The target was a thioredoxin-like fold domain-containing protein from Candidatus Saccharibacteria. Its site centred on a helix rich in charged residues, with neighbouring loops and strands forming the edges. The binder was a 124-residue nanobody, numbered here sequentially along its chain.

Target sequence: MRVVVVYKQATDYARRVDEFLEDFKRQTGRELETLDPDTREGSGFAQTYDVVEYPTIIAISDDGQIQNQWKGLPLPTLSEVSYYV

Starting nanobody: QVQLVETGGGLVQPGGSLRLSCTASGFEVSKFYMNWVRQAPGKGLEWLSGITRGSGRTSYADSVKGRFTISRDNAKNTLYLQMNSLQPDDTAVYFCARDAPSEHSYFPYDDLYWGQGTQVTVSS

Structure prediction before any mutation:
Amino acid sequence: MRVVVVYKQATDYARRVDEFLEDFKRQTGRELETLDPDTREGSGFAQTYDVVEYPTIIAISDDGQIQNQWKGLPLPTLSEVSYYV
Amino acid sequence: QVQLVETGGGLVQPGGSLRLSCTASGFEVSKFYMNWVRQAPGKGLEWLSGITRGSGRTSYADSVKGRFTISRDNAKNTLYLQMNSLQPDDTAVYFCARDAPSEHSYFPYDDLYWGQGTQVTVSS
């Protein structure tokens, strides 16, 4: 299971994502993967999974199937996301 | 009662470095997302950098990424901005700012507090 947070720094929503990521690590001990959609890697990921709204958190099974997805704000709860890690 | 005081500005040559400080009173910097912003002459405010309340994550605007580093010293209740490779376009008044904390305060800026600012001038 792969959980990826797609977002950009220097946006009005980015601080909300950064606080979420810190809180997630503090509560679970796990650090979520992040991708910037303006990079080559992040753009490719966003195209593959049709990520067009930011921030987006996406849970993907080992075979590449989307298991859950949270688009935009508000962010999901820590518990909702931690279910997939 | 809440106060933010920026220091460390000054005149520096292109390519030079400065370290800005922002000392807080009336609250603990460790409890808030903290920011640096600047305002160049005749321009609007530009967000530069932020740091999470636990210091576990830092964020930067593309214009300063790789040159500026945000940090904080909770024992001194002070936020820092290390600025390297300064250029004339970095000339501005620099401010630190506090965002409001809460489980759902990630959206509003209702408790945003600003200091008086410190002037940074990059010129030969």

All structures, and every gain, loss or lack of change described here, were computational estimates rather than measurements. Each variant was built on the current lead and compared with it, beginning with the starting nanobody.

Predicted affinity after Tyr33→Phe + Asp99→Leu was greatly reduced. Tyr33 in CDR1 had rested against the target's Arg15 and Glu19, while Asp99 in CDR3 formed a salt bridge with that same arginine. The swaps removed a hydroxyl and a negative charge together, and the variant could not be placed reliably, so their separate costs were unclear.

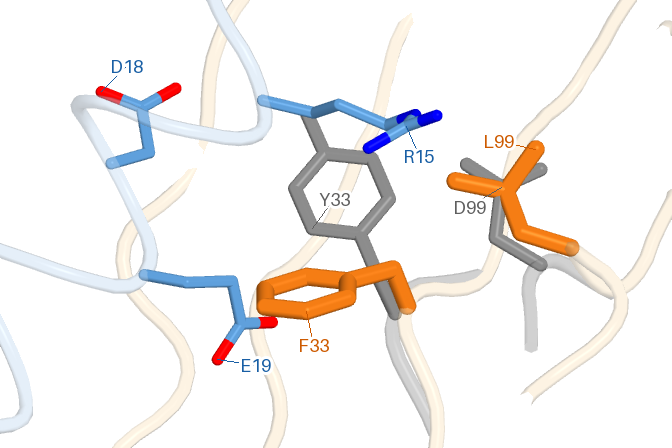
Tyr33→Phe + Asp99→Leu laid onto the earlier pose, with old side chains in gray, new ones in orange and target Arg15, Asp18 and Glu19 in blue. Here and below, any dashes link polar atoms that lie close in one sampled model; some don't hold up in repeat predictions, and the text doesn't count them.

Asp99→Ser was predicted to destabilize the complex severely. Serine is polar but short and uncharged, so it could not replace the salt bridge to target Arg15. No dependable pose emerged, suggesting that the charge pair helped anchor CDR3.

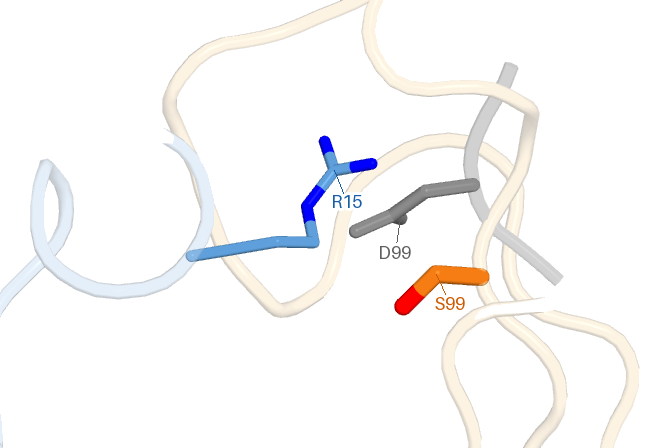
Asp99→Ser beside target Arg15.

The modelled effect of Thr52→Gly on binding was highly detrimental. Thr52 in CDR2 had nestled against the target's Asp18, Glu19 and Glu22, hydrogen-bonding to Glu22. Glycine offered no side chain for either job and may also have loosened the loop, although the variant's pose was uncertain.

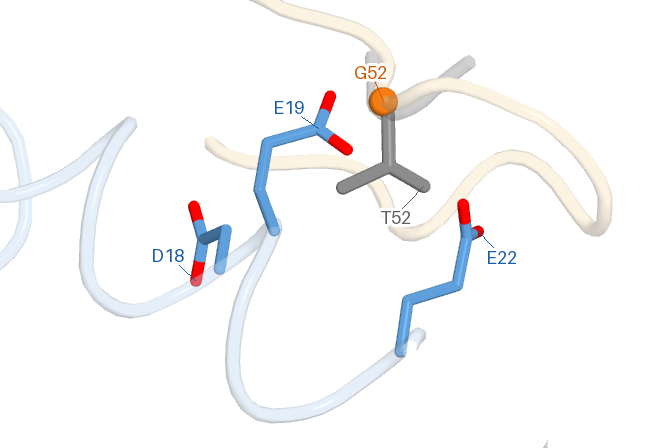
Thr52→Gly laid onto the earlier pose, with target Asp18, Glu19 and Glu22.

Following Arg53→Asn, the computed complex was far less stable. This CDR2 arginine had formed salt bridges with the target's Glu19 and Asp23, despite lying near the like charge of target Arg26. Neutral asparagine gave no trustworthy pose, so the attraction probably outweighed any repulsion.

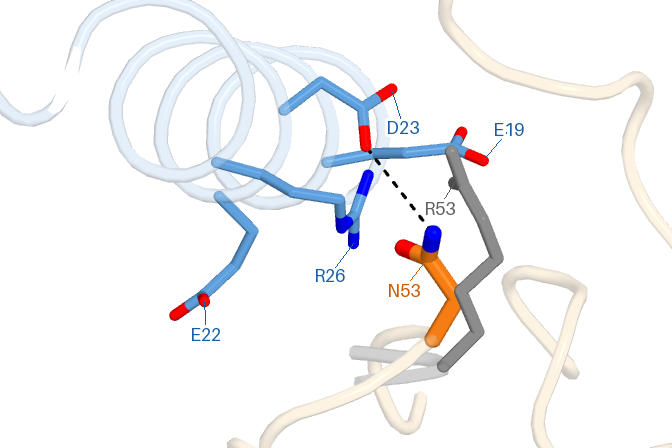
Arg53→Asn with target Glu19, Glu22, Asp23 and Arg26.

Expected affinity after Arg57→Leu fell sharply. Arg57 in CDR2 had made a salt bridge to target Asp18 and a hydrogen bond to target Tyr7, while lying against target Leu21. Leucine could in principle supply nonpolar contact but neither polar interaction, and its placement was unresolved.

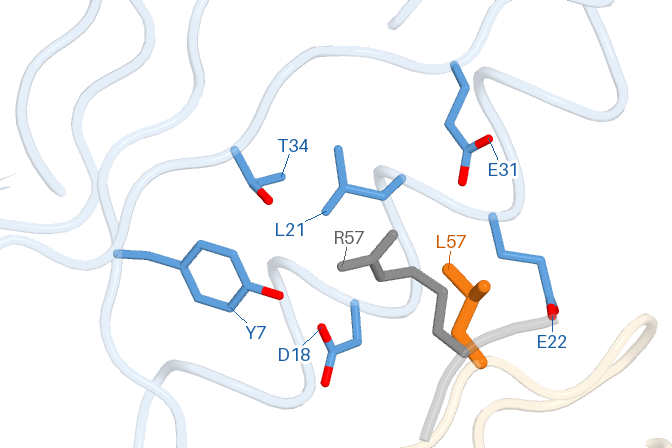
Arg57→Leu laid onto the earlier pose, near target Tyr7, Asp18 and Leu21.

Phe107→Trp left the predicted stability of the complex about unchanged. Phe107 in CDR3 had hydrogen-bonded through its backbone to the target's Arg15 and Arg16, and tryptophan kept the bond to Arg16. Reliance on the backbone may explain why a larger ring was tolerated. The swap was not kept.

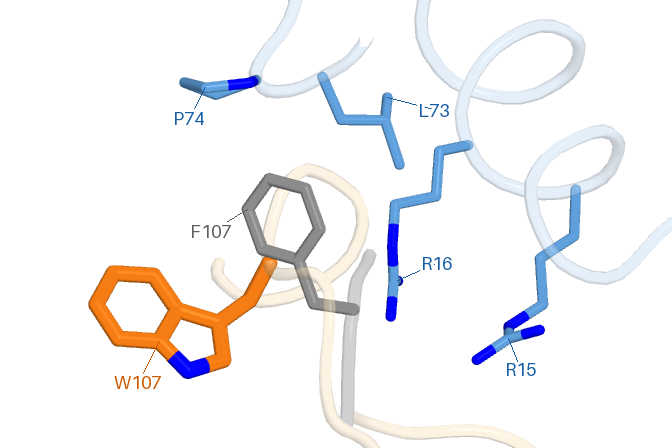
Phe107→Trp with target Arg15, Arg16, Leu73 and Pro74.

The computed effect of Phe107→Tyr on binding was roughly neutral. Tyrosine lost the backbone hydrogen bonds and only grazed target Arg16, which suggested that those bonds contributed little in this pose. The starting nanobody remained the current lead.

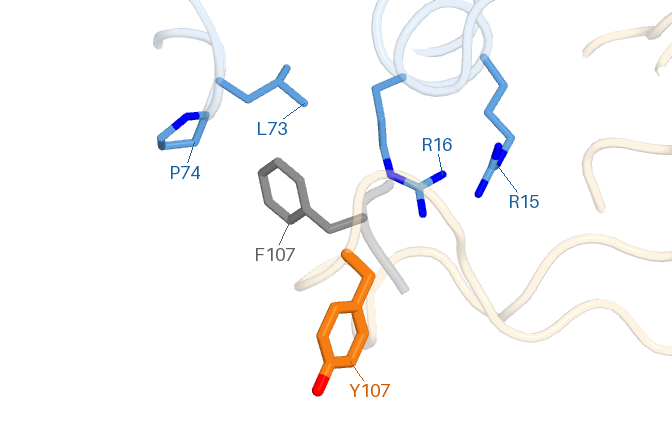
Phe107→Tyr with target Arg15, Arg16, Leu73 and Pro74.

Following Ser105→Tyr + Pro108→Asp, the modelled complex was less stable. In CDR3, Ser105 had made no lasting target contact, while the Pro108 backbone hydrogen-bonded to target Arg15. The pair added bulk and charge and removed proline's rigidity. The resulting pose was unreliable, and neither swap could be blamed individually.

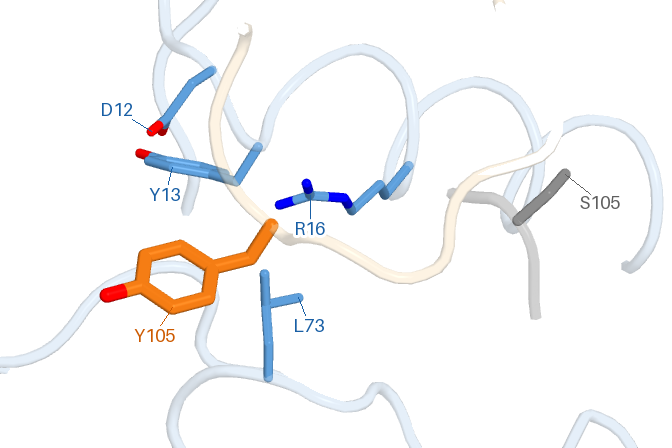
Ser105→Tyr laid onto the earlier pose, with target Asp12, Tyr13, Arg16 and Leu73.

Predicted affinity after Tyr33→Leu was much lower, with no well-defined pose. The flat tyrosine ring had supported the target's Arg15 and Glu19, and a branched aliphatic side chain was probably a poor substitute against these long, charged residues.

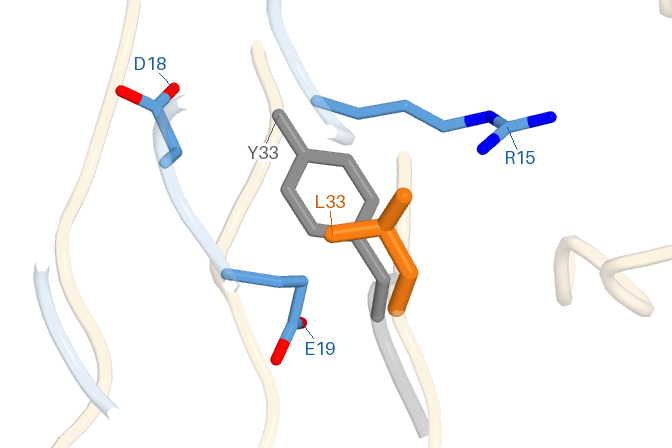
Tyr33→Leu laid onto the earlier pose, with target Arg15, Asp18 and Glu19.

Arg57→Met strongly destabilized the modelled complex and left its geometry in doubt. Methionine preserved much of arginine's length and flexibility but could not reproduce its bonds to the target's Asp18 and Tyr7. Together with the leucine result, this pointed to the charged tip as the important feature.

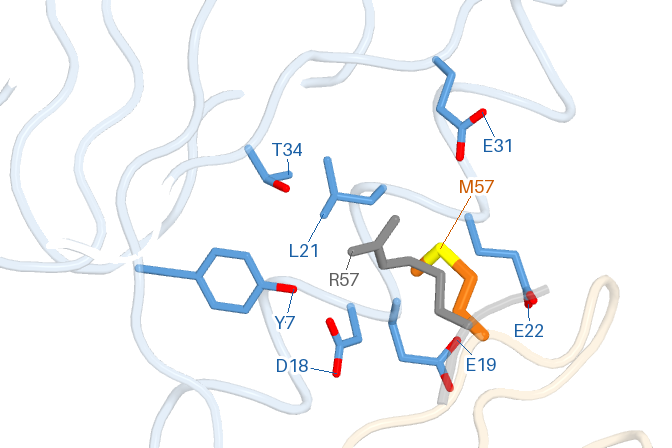
Arg57→Met laid onto the earlier pose, near target Tyr7, Asp18 and Leu21.

The predicted effect of Thr52→Arg on binding was very unfavorable. A positive charge might seem suited to the target's Asp18, Glu19 and Glu22, but threonine already sat close against them, and arginine probably lacked room. No clear pose confirmed this, though the glycine result also fitted a need for a compact, hydrogen-bonding side chain.

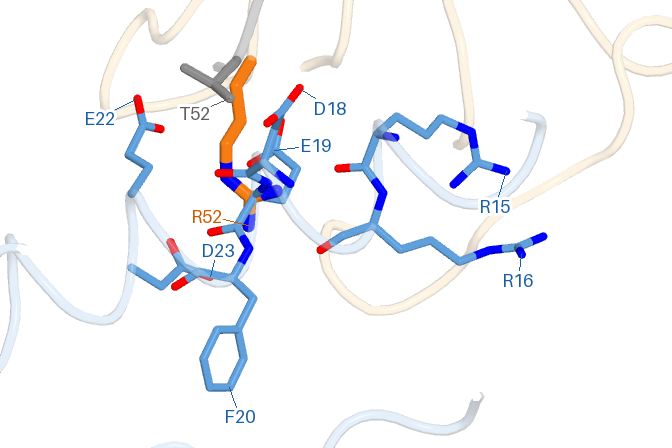
Thr52→Arg laid onto the earlier pose, near target Asp18, Glu19 and Glu22.

Following Gly56→Arg + Arg57→Asn, the complex was predicted to be much less stable. Gly56 in CDR2 had bonded to target Glu22 through its backbone, and the new contacts could not be established. Losing the Arg57 salt bridge to target Asp18 was a plausible cause, but the effect of arginine at position 56 was not isolated.

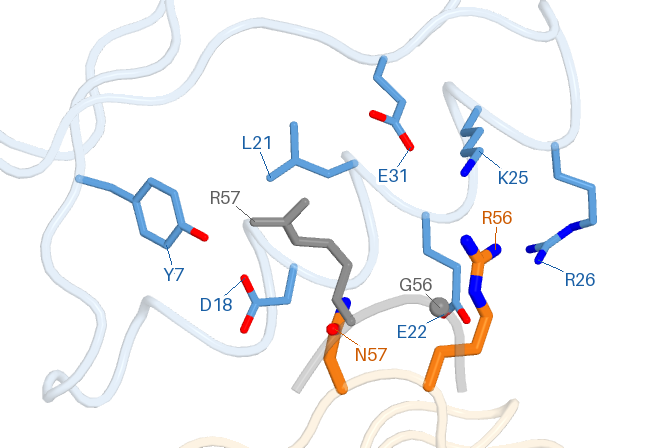
Gly56→Arg + Arg57→Asn near target Tyr7, Asp18, Glu22 and Lys25.

Computed affinity after Tyr33→Trp dropped steeply, and the binder had no settled position. Tryptophan was aromatic but perhaps too bulky for the space beside the target's Arg15 and Glu19. Taken with the other swaps here, this suggested a preference for tyrosine's particular shape and possibly its hydroxyl.

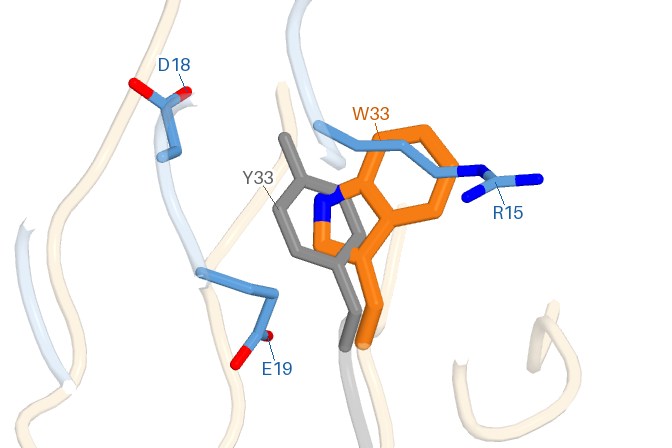
Tyr33→Trp laid onto the earlier pose, with target Arg15, Asp18 and Glu19.

Ser105→Asp was predicted to stabilize the complex. Where serine had lacked a persistent contact, aspartate lay against target Pro74, and the binder's Tyr33 gained a hydrogen bond to target Asp18. A negative charge probably suited the neighbourhood of target Arg16, although no salt bridge appeared in this model. This variant became the current lead.

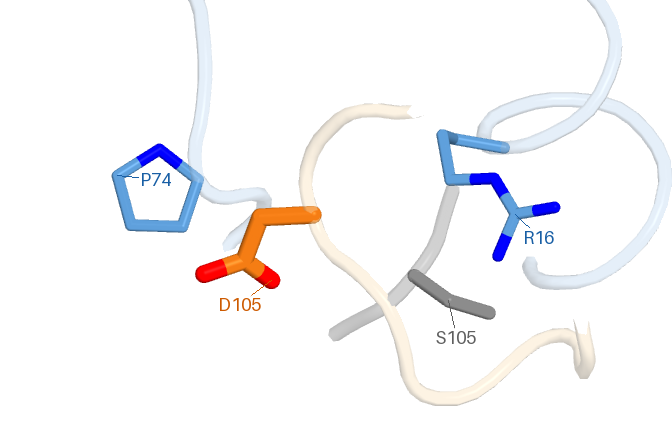
Ser105→Asp with target Arg16 and Pro74, the old binder laid onto the new pose.

The modelled effect of Gly56→Phe + Pro108→Asp on binding was highly favorable. Phe56 kept the backbone bond to target Glu22 and added packing against the target's Glu22, Lys25 and Glu31, whose side-chain carbons can support a ring despite their charged ends. Position 108 had no sustained target contact in either the current lead or the variant.

Elsewhere, Asp105 gained a salt bridge to target Arg16, Phe107 gained packing and a backbone-to-backbone hydrogen bond with target Asp12, and Tyr33 lost its bond to target Asp18. Removing proline may have let CDR3 resettle, but this comparison could not divide the credit. Both swaps were carried forward.

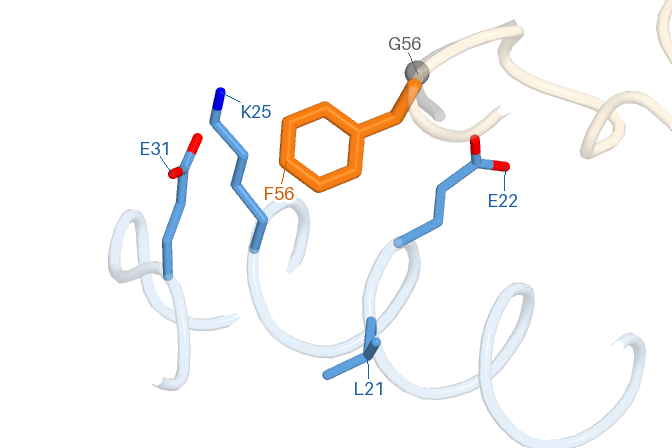
Gly56→Phe with target Leu21, Glu22, Lys25 and Glu31.

Following His104→Trp, the computed complex was less stable. His104 in CDR3 had only brushed target Arg15, whereas tryptophan leaned on target Pro74, and the binder's Ser102 gained a backbone hydrogen bond to target Arg16. These added contacts did not explain the decline, and histidine was retained.

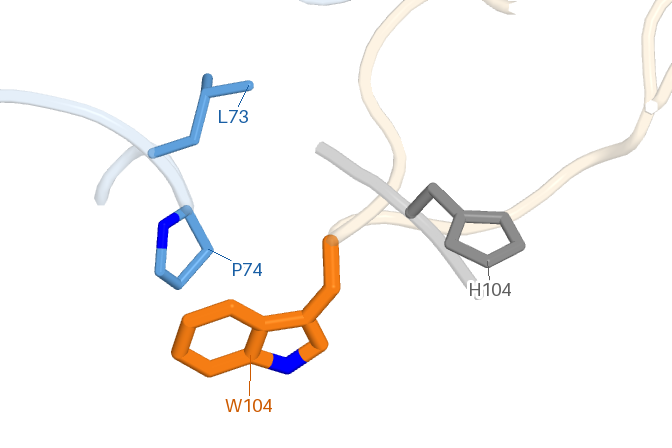
His104→Trp with target Leu73 and Pro74, the old binder laid onto the new pose.

Predicted affinity after Val29→Leu improved. Neither residue at this CDR1 position engaged the target consistently, but the binder's Arg53 gained a backbone hydrogen bond to target Glu22, and its Ser59 bonded to the backbone of target Ala10. The larger side chain may have acted indirectly, by adjusting how the loops packed. This variant became the current lead.

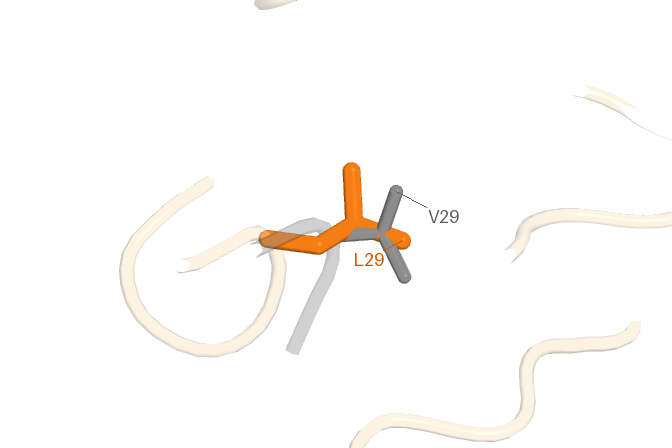
Val29→Leu, with no target residue close enough to be drawn.

Phe56→Gly destabilized the predicted complex. Glycine kept the backbone bond to target Glu22 but gave up the ring's packing against the target's Leu21, Glu22, Lys25 and Glu31. The newly gained bonds from Arg53 and Ser59 also disappeared. This reversal isolated a contribution from Phe56, which stayed in the current lead.

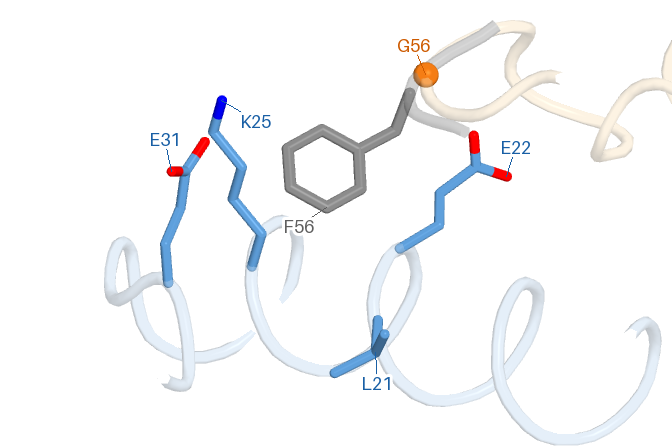
Phe56→Gly with target Leu21, Glu22, Lys25 and Glu31.

The computed effect of Phe107→Tyr on binding was strongly detrimental in this background. Phenylalanine had rested against the target's Asp12 and Arg15, with a backbone bond to Asp12, and tyrosine kept only the Arg15 contact. The binder's Pro101 also lost its packing against target Arg15 and Arg16, while Ser59 switched its hydrogen bond from target Ala10 to Asp18. The same swap had been neutral in the starting nanobody, so CDR3 had probably settled into a fit with less room for a hydroxyl.

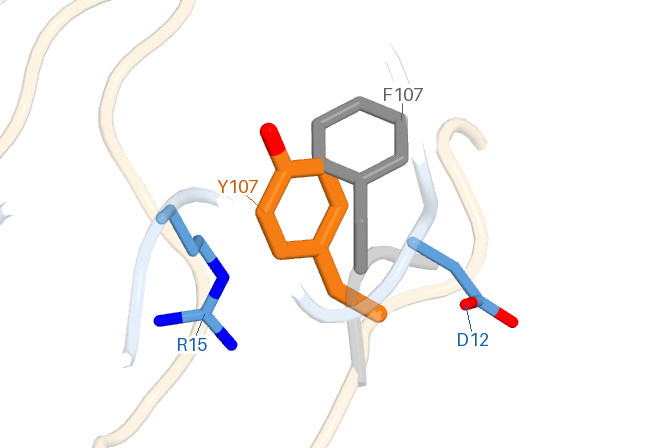
Phe107→Tyr with target Asp12 and Arg15.

The best design overall carried Val29→Leu + Gly56→Phe + Ser105→Asp + Pro108→Asp. It was predicted to bind far better than the start, with a confidently modelled interface.

Final nanobody: QVQLVETGGGLVQPGGSLRLSCTASGFELSKFYMNWVRQAPGKGLEWLSGITRGSFRTSYADSVKGRFTISRDNAKNTLYLQMNSLQPDDTAVYFCARDAPSEHDYFDYDDLYWGQGTQVTVSS

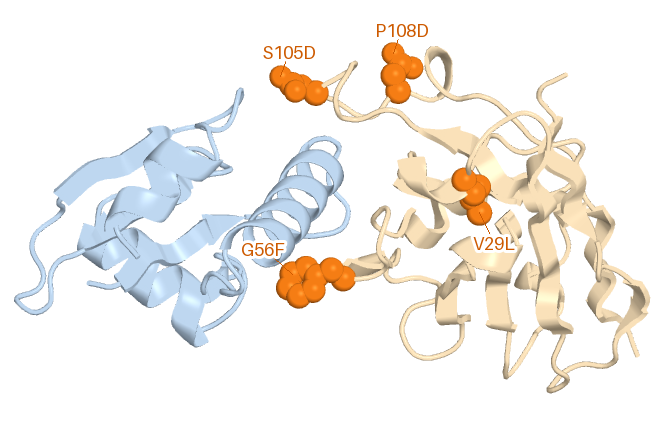
The whole final complex, with the target in pale blue, the binder in pale orange and side chains that differ from the start as orange spheres.

The predictions favored a binder that matched the charges along the target's helix. Binder Arg53 and Arg57 met the acidic patch of target Asp18, Glu19 and Asp23, while binder Asp99 and Asp105 met target Arg15 and Arg16, respectively. Between them, the models preferred tyrosine at binder position 33 and a compact threonine at 52, with the CDR2 backbone hydrogen-bonding to target Glu22.

At the edges, they favored phenylalanine at 56 near target Leu21 and Lys25, and phenylalanine at 107 against target Asp12. Leu29 appeared to help indirectly, while the value of Asp108 alone remained unknown. The changes to avoid, by these predictions, were neutralizing binder positions 53, 57 or 99, resizing 33 or 52, placing tryptophan at 104, and adding a hydroxyl at 107 once CDR3 lay against target Asp12.